# Walking a Two-Helix Interface Across a Carboxypeptidase Regulatory-Like Domain

The target is a bacterial carboxypeptidase regulatory-like domain-containing protein, and the binder is a minibinder of 66 residues.

Target sequence: MIKKLVFFSFAFIFLACNSNNDDDGTNCTDQFVYGLSITVRDAVTEQIISENITLTATDGNYSEALMTFSGSTNFIGAGEREGTYTIQVLADGYESFTSDEIVVNADECHVITEERTFQLQPL

Starting binder sequence: NDYYRSMFNLFQRIFQKGKQSGDIELMEYALRLAREFLEQSGDDEEFYELYYHMMQQFEEFKRRNQ

Co-folded model of the target and the binder:
């Protein structure tokens, strides 16, 4: 019954391989990937800061305000955009913060999201 | 000027991708970027018209898809 086990294994591999190869035209999904995902916390309380706060990501002449959407507290940006970013964080009641350089790279399909958590010092 | 035209073309493509996939957040991301770059361009009339067209499509899409 070794042949029956091989058929089961072949069928499982066949389905898994087909699922993994459904992008064989480009090997890429149509997903839109953000290169930056930032959480900001109070350095003392560890509570997330999501109100009255502005994050600006800069890469040379390019800059964008990072965004958060309803139901989420992380700030996203650099959508499908590689680059070397610094992020300035301005929040009411906190010292200003500027990140070290964050390099957003891509594989052959999408940017690879760089996740960071920043700690802001209360004034 | 060529910089801003390249950026607006990119934002329009991102916006249309969001519209085609039903991703309202992606549409909003593209629209907010277009607004930021319109302001940086000094409210250039051509880019204002492109932004305004995207905004009208966004509002219509929201109305249809609630």
């Amino acid at each position: 019954m070794i042949k029956k086990l091989v058929f089961f294994s072949f069928a499982f591999i066949f389905l898994a391989c087909n699922s993994n190869n459904d992008d064989d035209g480009t090997n890429c999904t149509d997903q839109f990937v953000y290169g930056l995902s930032i959480t900001v916390r109070d350095a003392v309380t560890e509570q997330i800061i999501s109100e009255n706060i502005t994050l600006t990501a800069t890469d040379g002449n390019y800059s964008e305000a990072l965004m958060t959407f309803s139901g989420s507290t992380n700030f996203i940006g650099a959508g499908e955009r590689e680059g070397t970013y610094t992020i300035q964080v301005l929040a009411d009641g906190y010292e200003s913060f500027t990140s070290d350089e964050i390099v957003v790279n891509a594989d052959e399909c999408h940017v690879i999201t760089e996740e960071r958590t920043f700690q802001l010092q209360p004034l | 000027n060529d910089y801003y035209r390249s950026m607006f073309n990119l934002f329009q493509r991102i916006f249309q991708k969001g519209k085609q996939s039903g991703d309202i957040e992606l549409m909003e991301y593209a629209l907010r970027l277009a607004r930021e770059f319109l302001e940086q361009s000094g409210d250039d009339e051509e880019f204002y018209e492109l932004y305004y067209h995207m905004m009208q499509q966004f509002e219509e899409f929201k109305r249809r898809n609630q």

Every structure and every binding outcome described here is computed; nothing has been measured.

The starting design lays two helices on the target, and its third helix makes no listed contact. From helix 1, the binder's Met7 rests on the target's Tyr62, while Ile14 and Lys17 lie against the target's Phe32. Lys17 also hydrogen-bonds to the backbone of the target's Asp30. Helix 2 supplies the rest. Its Tyr29 sits among the target's Phe32, Tyr34, Met67, Gly77 and Gly79, with hydrogen bonds to Glu64 and to the backbone of Ala78 and Gly79. Around it, Glu25 and Glu28 touch the target's Phe69, Leu26 touches Phe32, Arg32 touches Met67, Leu33 touches Glu64, and Phe37 touches Tyr62. Glu36 contacts Ala65 and hydrogen-bonds to its backbone.

Each round alters the best design so far and is compared with it. A change is carried forward only if the altered design is predicted to be better.

**Round 1.** The change is p.Gln40Lys, near the end of helix 2. It is predicted to be beneficial, and Lys40 is carried forward. The old Gln40 only grazes the target's Ser63, whereas Lys40 hydrogen-bonds to both the side chain and the backbone of that serine. Lysine's longer side chain probably helps it reach. The binder's Glu36 also gains contact with the target's Glu64.

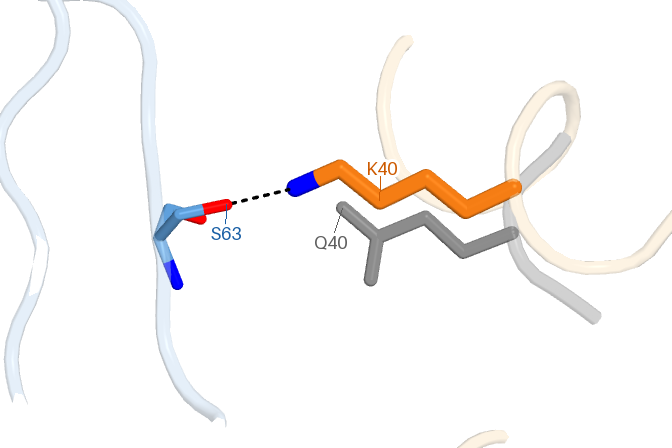
p.Gln40Lys beside the target's Ser63, with the old side chain in gray, the new one in orange and the target in blue. Only one of the repeated predictions is pictured each time, with dashes for its possible hydrogen bonds; the text goes by what most predictions agree on, which may be fewer bonds.

**Round 2.** Two changes on helix 2 come together: p.Glu25Tyr and p.Tyr29Glu. The pair is strongly disfavored by the calculation, so neither is kept. Before the change, Glu25 lies on the target's Phe69 and Tyr29 fills the centre of the interface, now touching Ile76 as well. Afterwards the binder has no reliably predicted placement, so no new contacts can be read. One likely problem is that Glu29 would bring a negative charge towards the target's Glu64, but the pair cannot be separated.

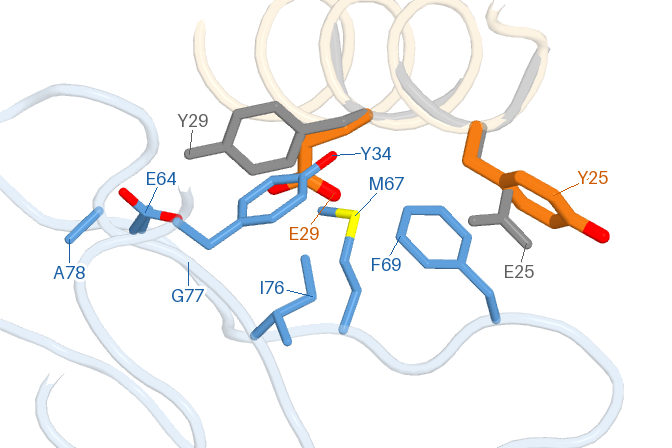
p.Glu25Tyr and p.Tyr29Glu laid onto the earlier pose, near the target's Tyr34, Glu64, Met67, Phe69, Ile76, Gly77 and Ala78.

**Round 3.** Next is p.Leu33Thr, also on helix 2. The variant underperforms badly in silico, and Leu33 stays. In the best design so far, Leu33 lies against the target's Glu64; with threonine, the prediction no longer settles on a trustworthy pose. Threonine is smaller and more polar than leucine, so a loss of greasy bulk may be to blame.

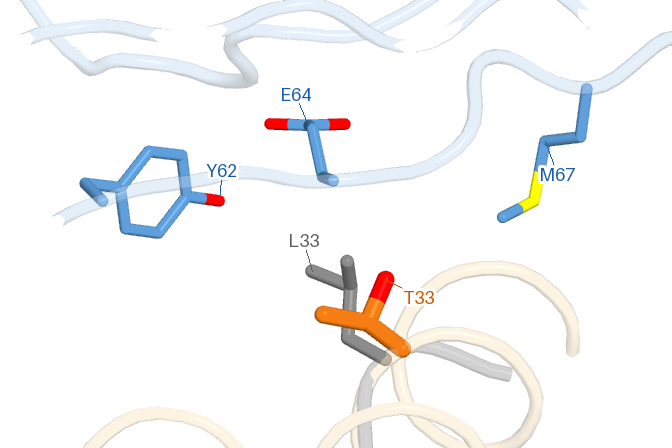
p.Leu33Thr laid onto the earlier pose, near the target's Tyr62, Glu64 and Met67.

**Round 4.** This round pairs p.Lys17Ala on helix 1 with p.Glu28Trp on helix 2. Predicted affinity is far lower, and both are dropped. Lys17 had paired its charge with the target's Asp30, hydrogen-bonded to that residue's backbone and covered Phe32; Glu28 had touched Phe69. The variant's placement is too uncertain to show what replaces these contacts. Alanine has neither the length nor the charge to stand in for lysine, though the bulky tryptophan may share the blame.

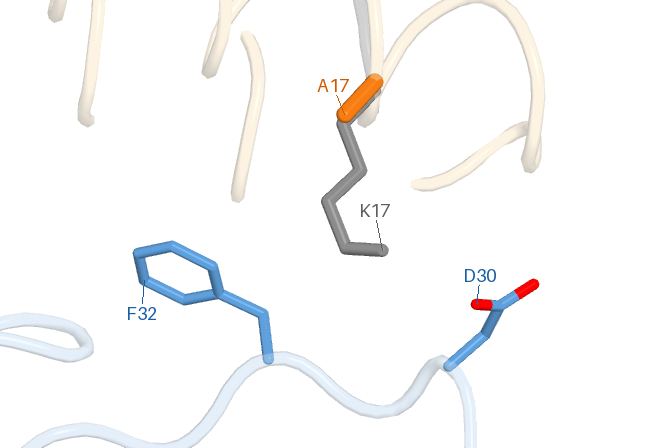
p.Lys17Ala laid onto the earlier pose, near the target's Asp30 and Phe32.

**Round 5.** The changes are p.Met7Gln on helix 1 and p.Arg32Asn on helix 2. Together they outperform the best design so far in silico, and both are carried forward. Gln7 gives up Met7's contact with the target's Tyr62 and finds no lasting replacement. Asn32, though much smaller than arginine, still touches Met67. These contacts do not explain the gain, nor do they show which change supplies it.

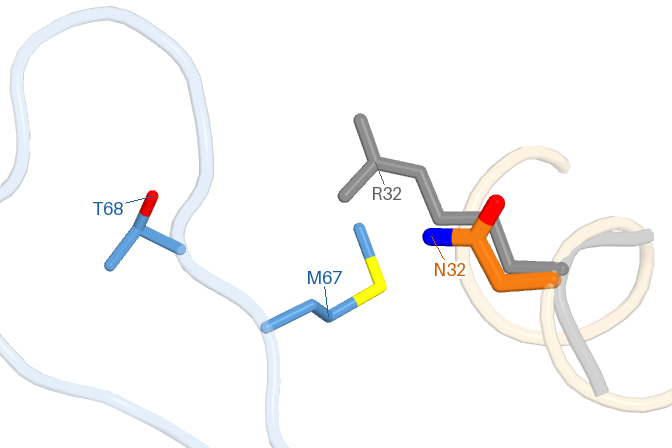
p.Arg32Asn beside the target's Met67 and Thr68.

**Round 6.** Here two acidic residues on helix 2 become greasy: p.Glu25Val and p.Glu28Leu. The pair is predicted to be neutral, and the best design so far stands. Val25 keeps the contact with the target's Phe69, and Leu28 keeps the one with Met67 that Glu28 now makes. Elsewhere, Tyr29 loses its touch on Ile76. The same neighbours are covered either way, which may be why the balance hardly moves.

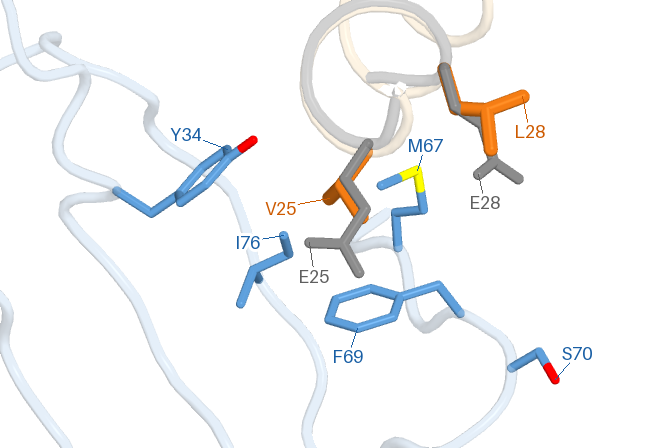
p.Glu25Val and p.Glu28Leu near the target's Tyr34, Met67, Phe69, Ser70 and Ile76.

**Round 7.** The change is p.Ser21Lys, at the end of helix 1. The calculation sees no meaningful difference, so Ser21 remains. The serine has no lasting contact with the target, while Lys21 forms a salt bridge with Asp30. That new bond might be expected to help, but Lys17 already engages Asp30, so a second lysine may add little.

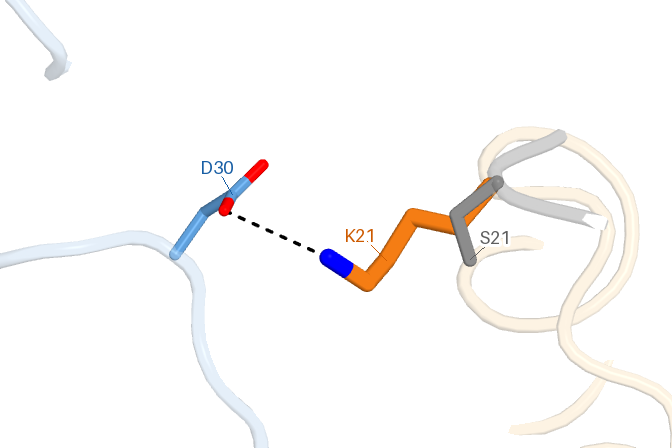
p.Ser21Lys beside the target's Asp30.

**Round 8.** Position 17 is revisited, this time alone, with p.Lys17Ile. It is predicted to be strongly deleterious, and Lys17 is retained. The lysine hydrogen-bonds to the backbone of the target's Asp30 and lies along Phe32; the isoleucine variant has no dependable pose. Isoleucine could suit a greasy phenylalanine, but it cannot hydrogen-bond or offer a positive charge to Asp30, which is a reasonable explanation for the loss.

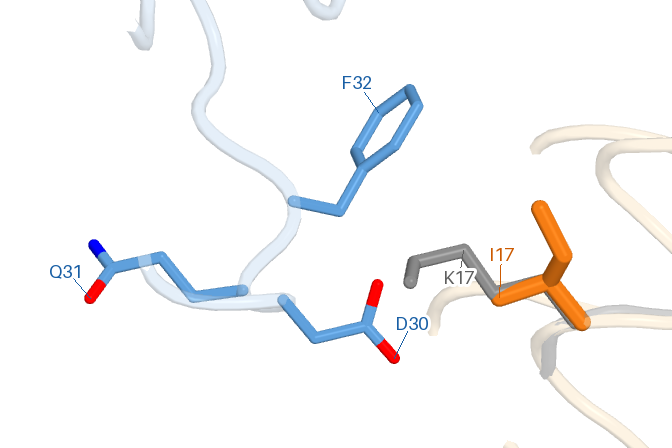
p.Lys17Ile laid onto the earlier pose, near the target's Asp30, Gln31 and Phe32.

**Round 9.** On helix 2, the change is p.Glu25Met. Predicted affinity is essentially unchanged, and Glu25 stays. Methionine touches the target's Phe69 just as glutamate did, while Tyr29 again loses contact with Ile76. Any benefit from a greasier side chain on Phe69 appears too small to register.

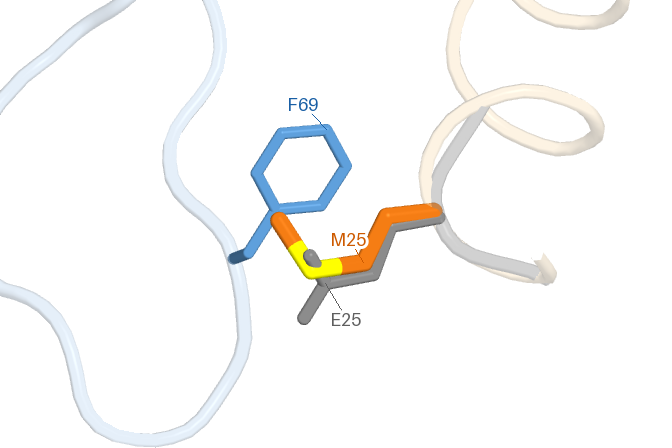
p.Glu25Met beside the target's Phe69, with the old binder laid onto the new pose.

**Round 10.** The central tyrosine is tested by itself with p.Tyr29Leu. This is a large predicted loss, and Tyr29 is kept. The tyrosine touches the target's Phe32, Tyr34, Met67, Ile76, Gly77 and Gly79, and hydrogen-bonds to Glu64 and to the backbone of Ala78 and Gly79. Leu29 has no lasting contact at all, and the whole binder is placed differently. Leucine is greasy but lacks tyrosine's ring and hydroxyl, so it probably cannot fill the same role.

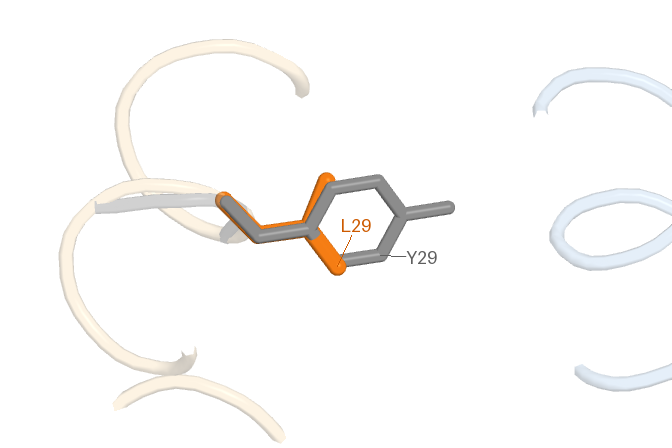
p.Tyr29Leu with the old binder laid onto the new pose; no target residue is close enough to be drawn.

**Round 11.** Two changes arrive together, p.Ser21Leu on helix 1 and p.Glu25Gln on helix 2. They are predicted to be neutral as a pair, and neither is adopted. Leu21 gains a contact with the target's Asp30, and Gln25 maintains the one with Phe69. A greasy leucine has little to offer an aspartate, which may be why the extra contact brings no visible benefit.

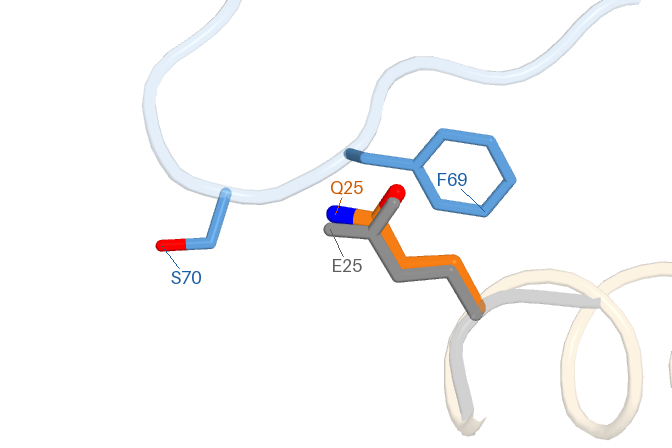
p.Glu25Gln near the target's Phe69 and Ser70, with the old binder laid onto the new pose.

**Round 12.** Position 17 now receives a polar residue, p.Lys17Asn. The variant is strongly disfavored by the calculation, leaving Lys17 in place. Lysine's hydrogen bond to the backbone of Asp30 and its contact with Phe32 both vanish, and Asn17 finds no steady partner on the target. Asparagine is polar but shorter and uncharged, so polarity alone seems not to be enough here.

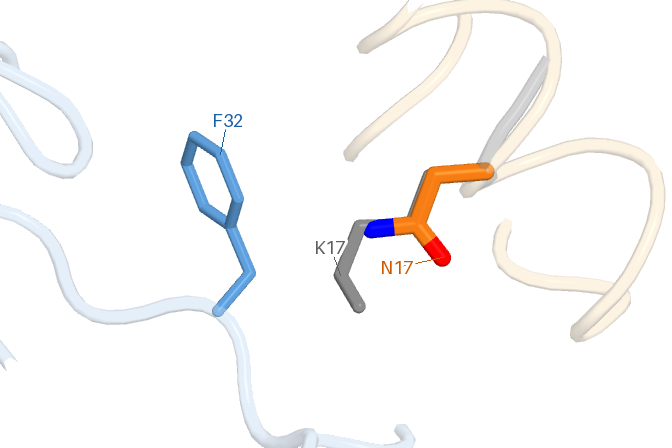
p.Lys17Asn near the target's Phe32, with the old binder laid onto the new pose.

**Round 13.** The change is p.Ile14Val, a small trim on helix 1. It comes out level with the best design so far, and Ile14 stays. Both side chains rest on the target's Phe32. Valine is only slightly smaller and just as greasy, which fits the unchanged prediction.

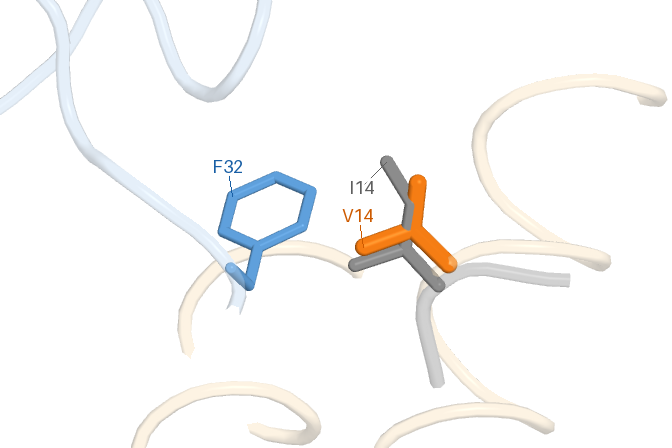
p.Ile14Val beside the target's Phe32.

**Round 14.** Helix 2 takes p.Glu28Asp and p.Asn32Leu together. The pair is predicted to be markedly deleterious, and both are discarded. Shorter than glutamate, Asp28 loses the contact with the target's Met67 and only skims Phe69. Leu32 still touches Met67, as Asn32 did. These modest shifts do not account for so large a loss, and the two changes cannot be told apart.

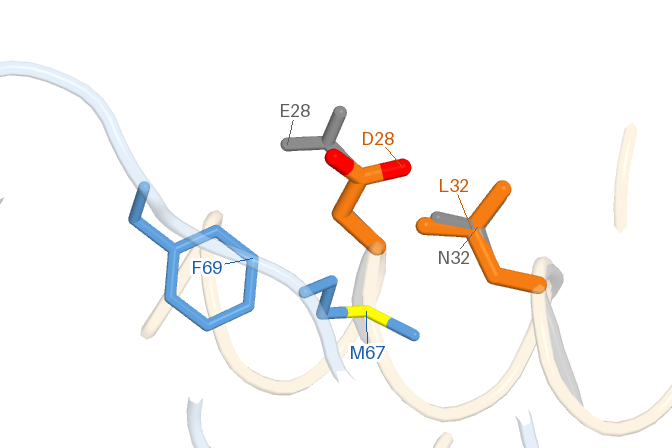
p.Glu28Asp and p.Asn32Leu near the target's Met67 and Phe69, with the old binder laid onto the new pose.

**Round 15.** Position 32 is changed alone, with p.Asn32Glu. Predicted affinity is much lower, and Asn32 is retained. Asn32 touches the target's Met67; Glu32 has no lasting contact, and the binder shifts to a different pose. A negative charge is a poor partner for a greasy methionine, which may contribute.

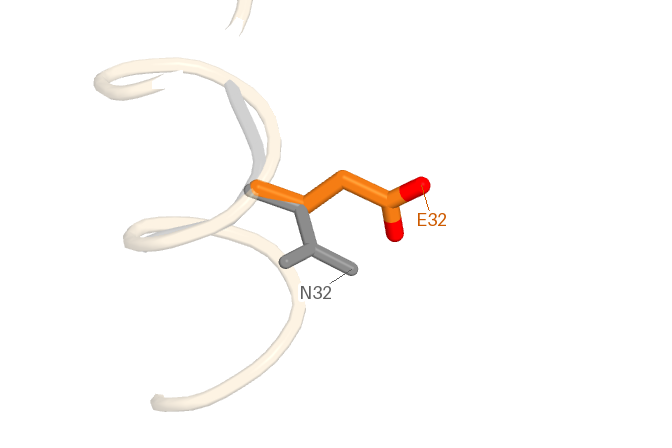
p.Asn32Glu with the old binder laid onto the new pose; no target residue is close enough to be drawn.

**Round 16.** The change is p.Glu36Gln on helix 2. It is a predicted gain, and Gln36 is carried forward. Gln36 keeps the hydrogen bond to the backbone of the target's Ala65 and the contact with that residue, but gives up Glu36's contact with Glu64. Meanwhile, Tyr29 adds contacts with Glu64 and Phe69. Removing a negative charge close to the target's own Glu64 probably eases repulsion.

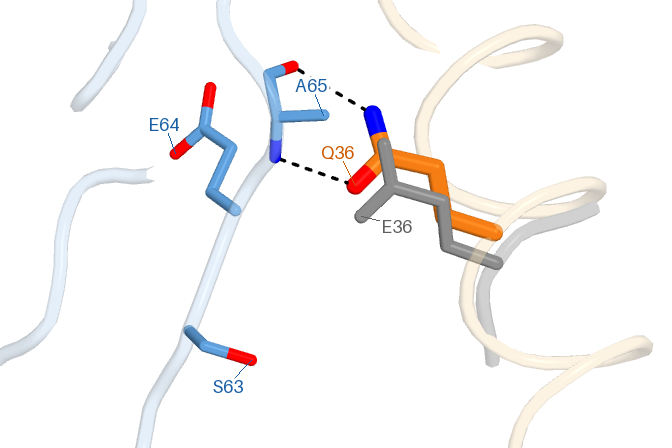
p.Glu36Gln near the target's Ser63, Glu64 and Ala65.

The overall best design therefore carries p.Met7Gln, p.Arg32Asn, p.Glu36Gln and p.Gln40Lys, and is predicted to bind far better than the start.

Final binder sequence: NDYYRSQFNLFQRIFQKGKQSGDIELMEYALNLARQFLEKSGDDEEFYELYYHMMQQFEEFKRRNQ

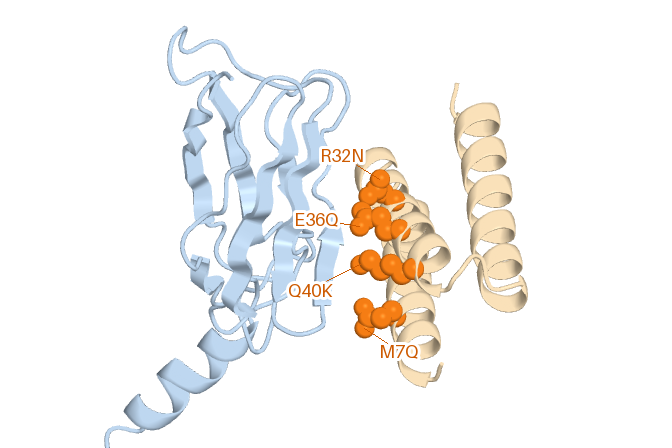
The whole final complex, with the target in pale blue, the binder in pale orange and the side chains that differ from the start as orange spheres.

What does this target want from a binder? The predictions favor a tyrosine at binder position 29, where an aromatic ring and a hydroxyl meet both greasy and polar parts of the target; leucine there is costly. At position 17 they favor a long, positively charged lysine beside the target's Asp30 and Phe32, since isoleucine and asparagine each fail alone. Position 33 favors leucine over threonine.

Along the edge of helix 2, the calculation prefers neutral glutamine to glutamate at position 36, near the target's Glu64, and lysine to glutamine at position 40, where it reaches Ser63. Position 32 accepts asparagine and disfavors glutamate; leucine was tested there only alongside another change, so its own effect is unknown. The same doubt covers glutamine at position 7, which came in with Asn32.

Other places are more forgiving. Position 25, over the target's Phe69, tolerates methionine, and valine or glutamine in neutral pairs. Position 14 accepts valine as readily as isoleucine, and new contacts from position 21 to Asp30 bring no predicted gain. The broader lesson is to protect Tyr29, Lys17 and Leu33, avoid adding negative charge near Glu64 and Met67, and remember that an extra contact does not guarantee a better prediction.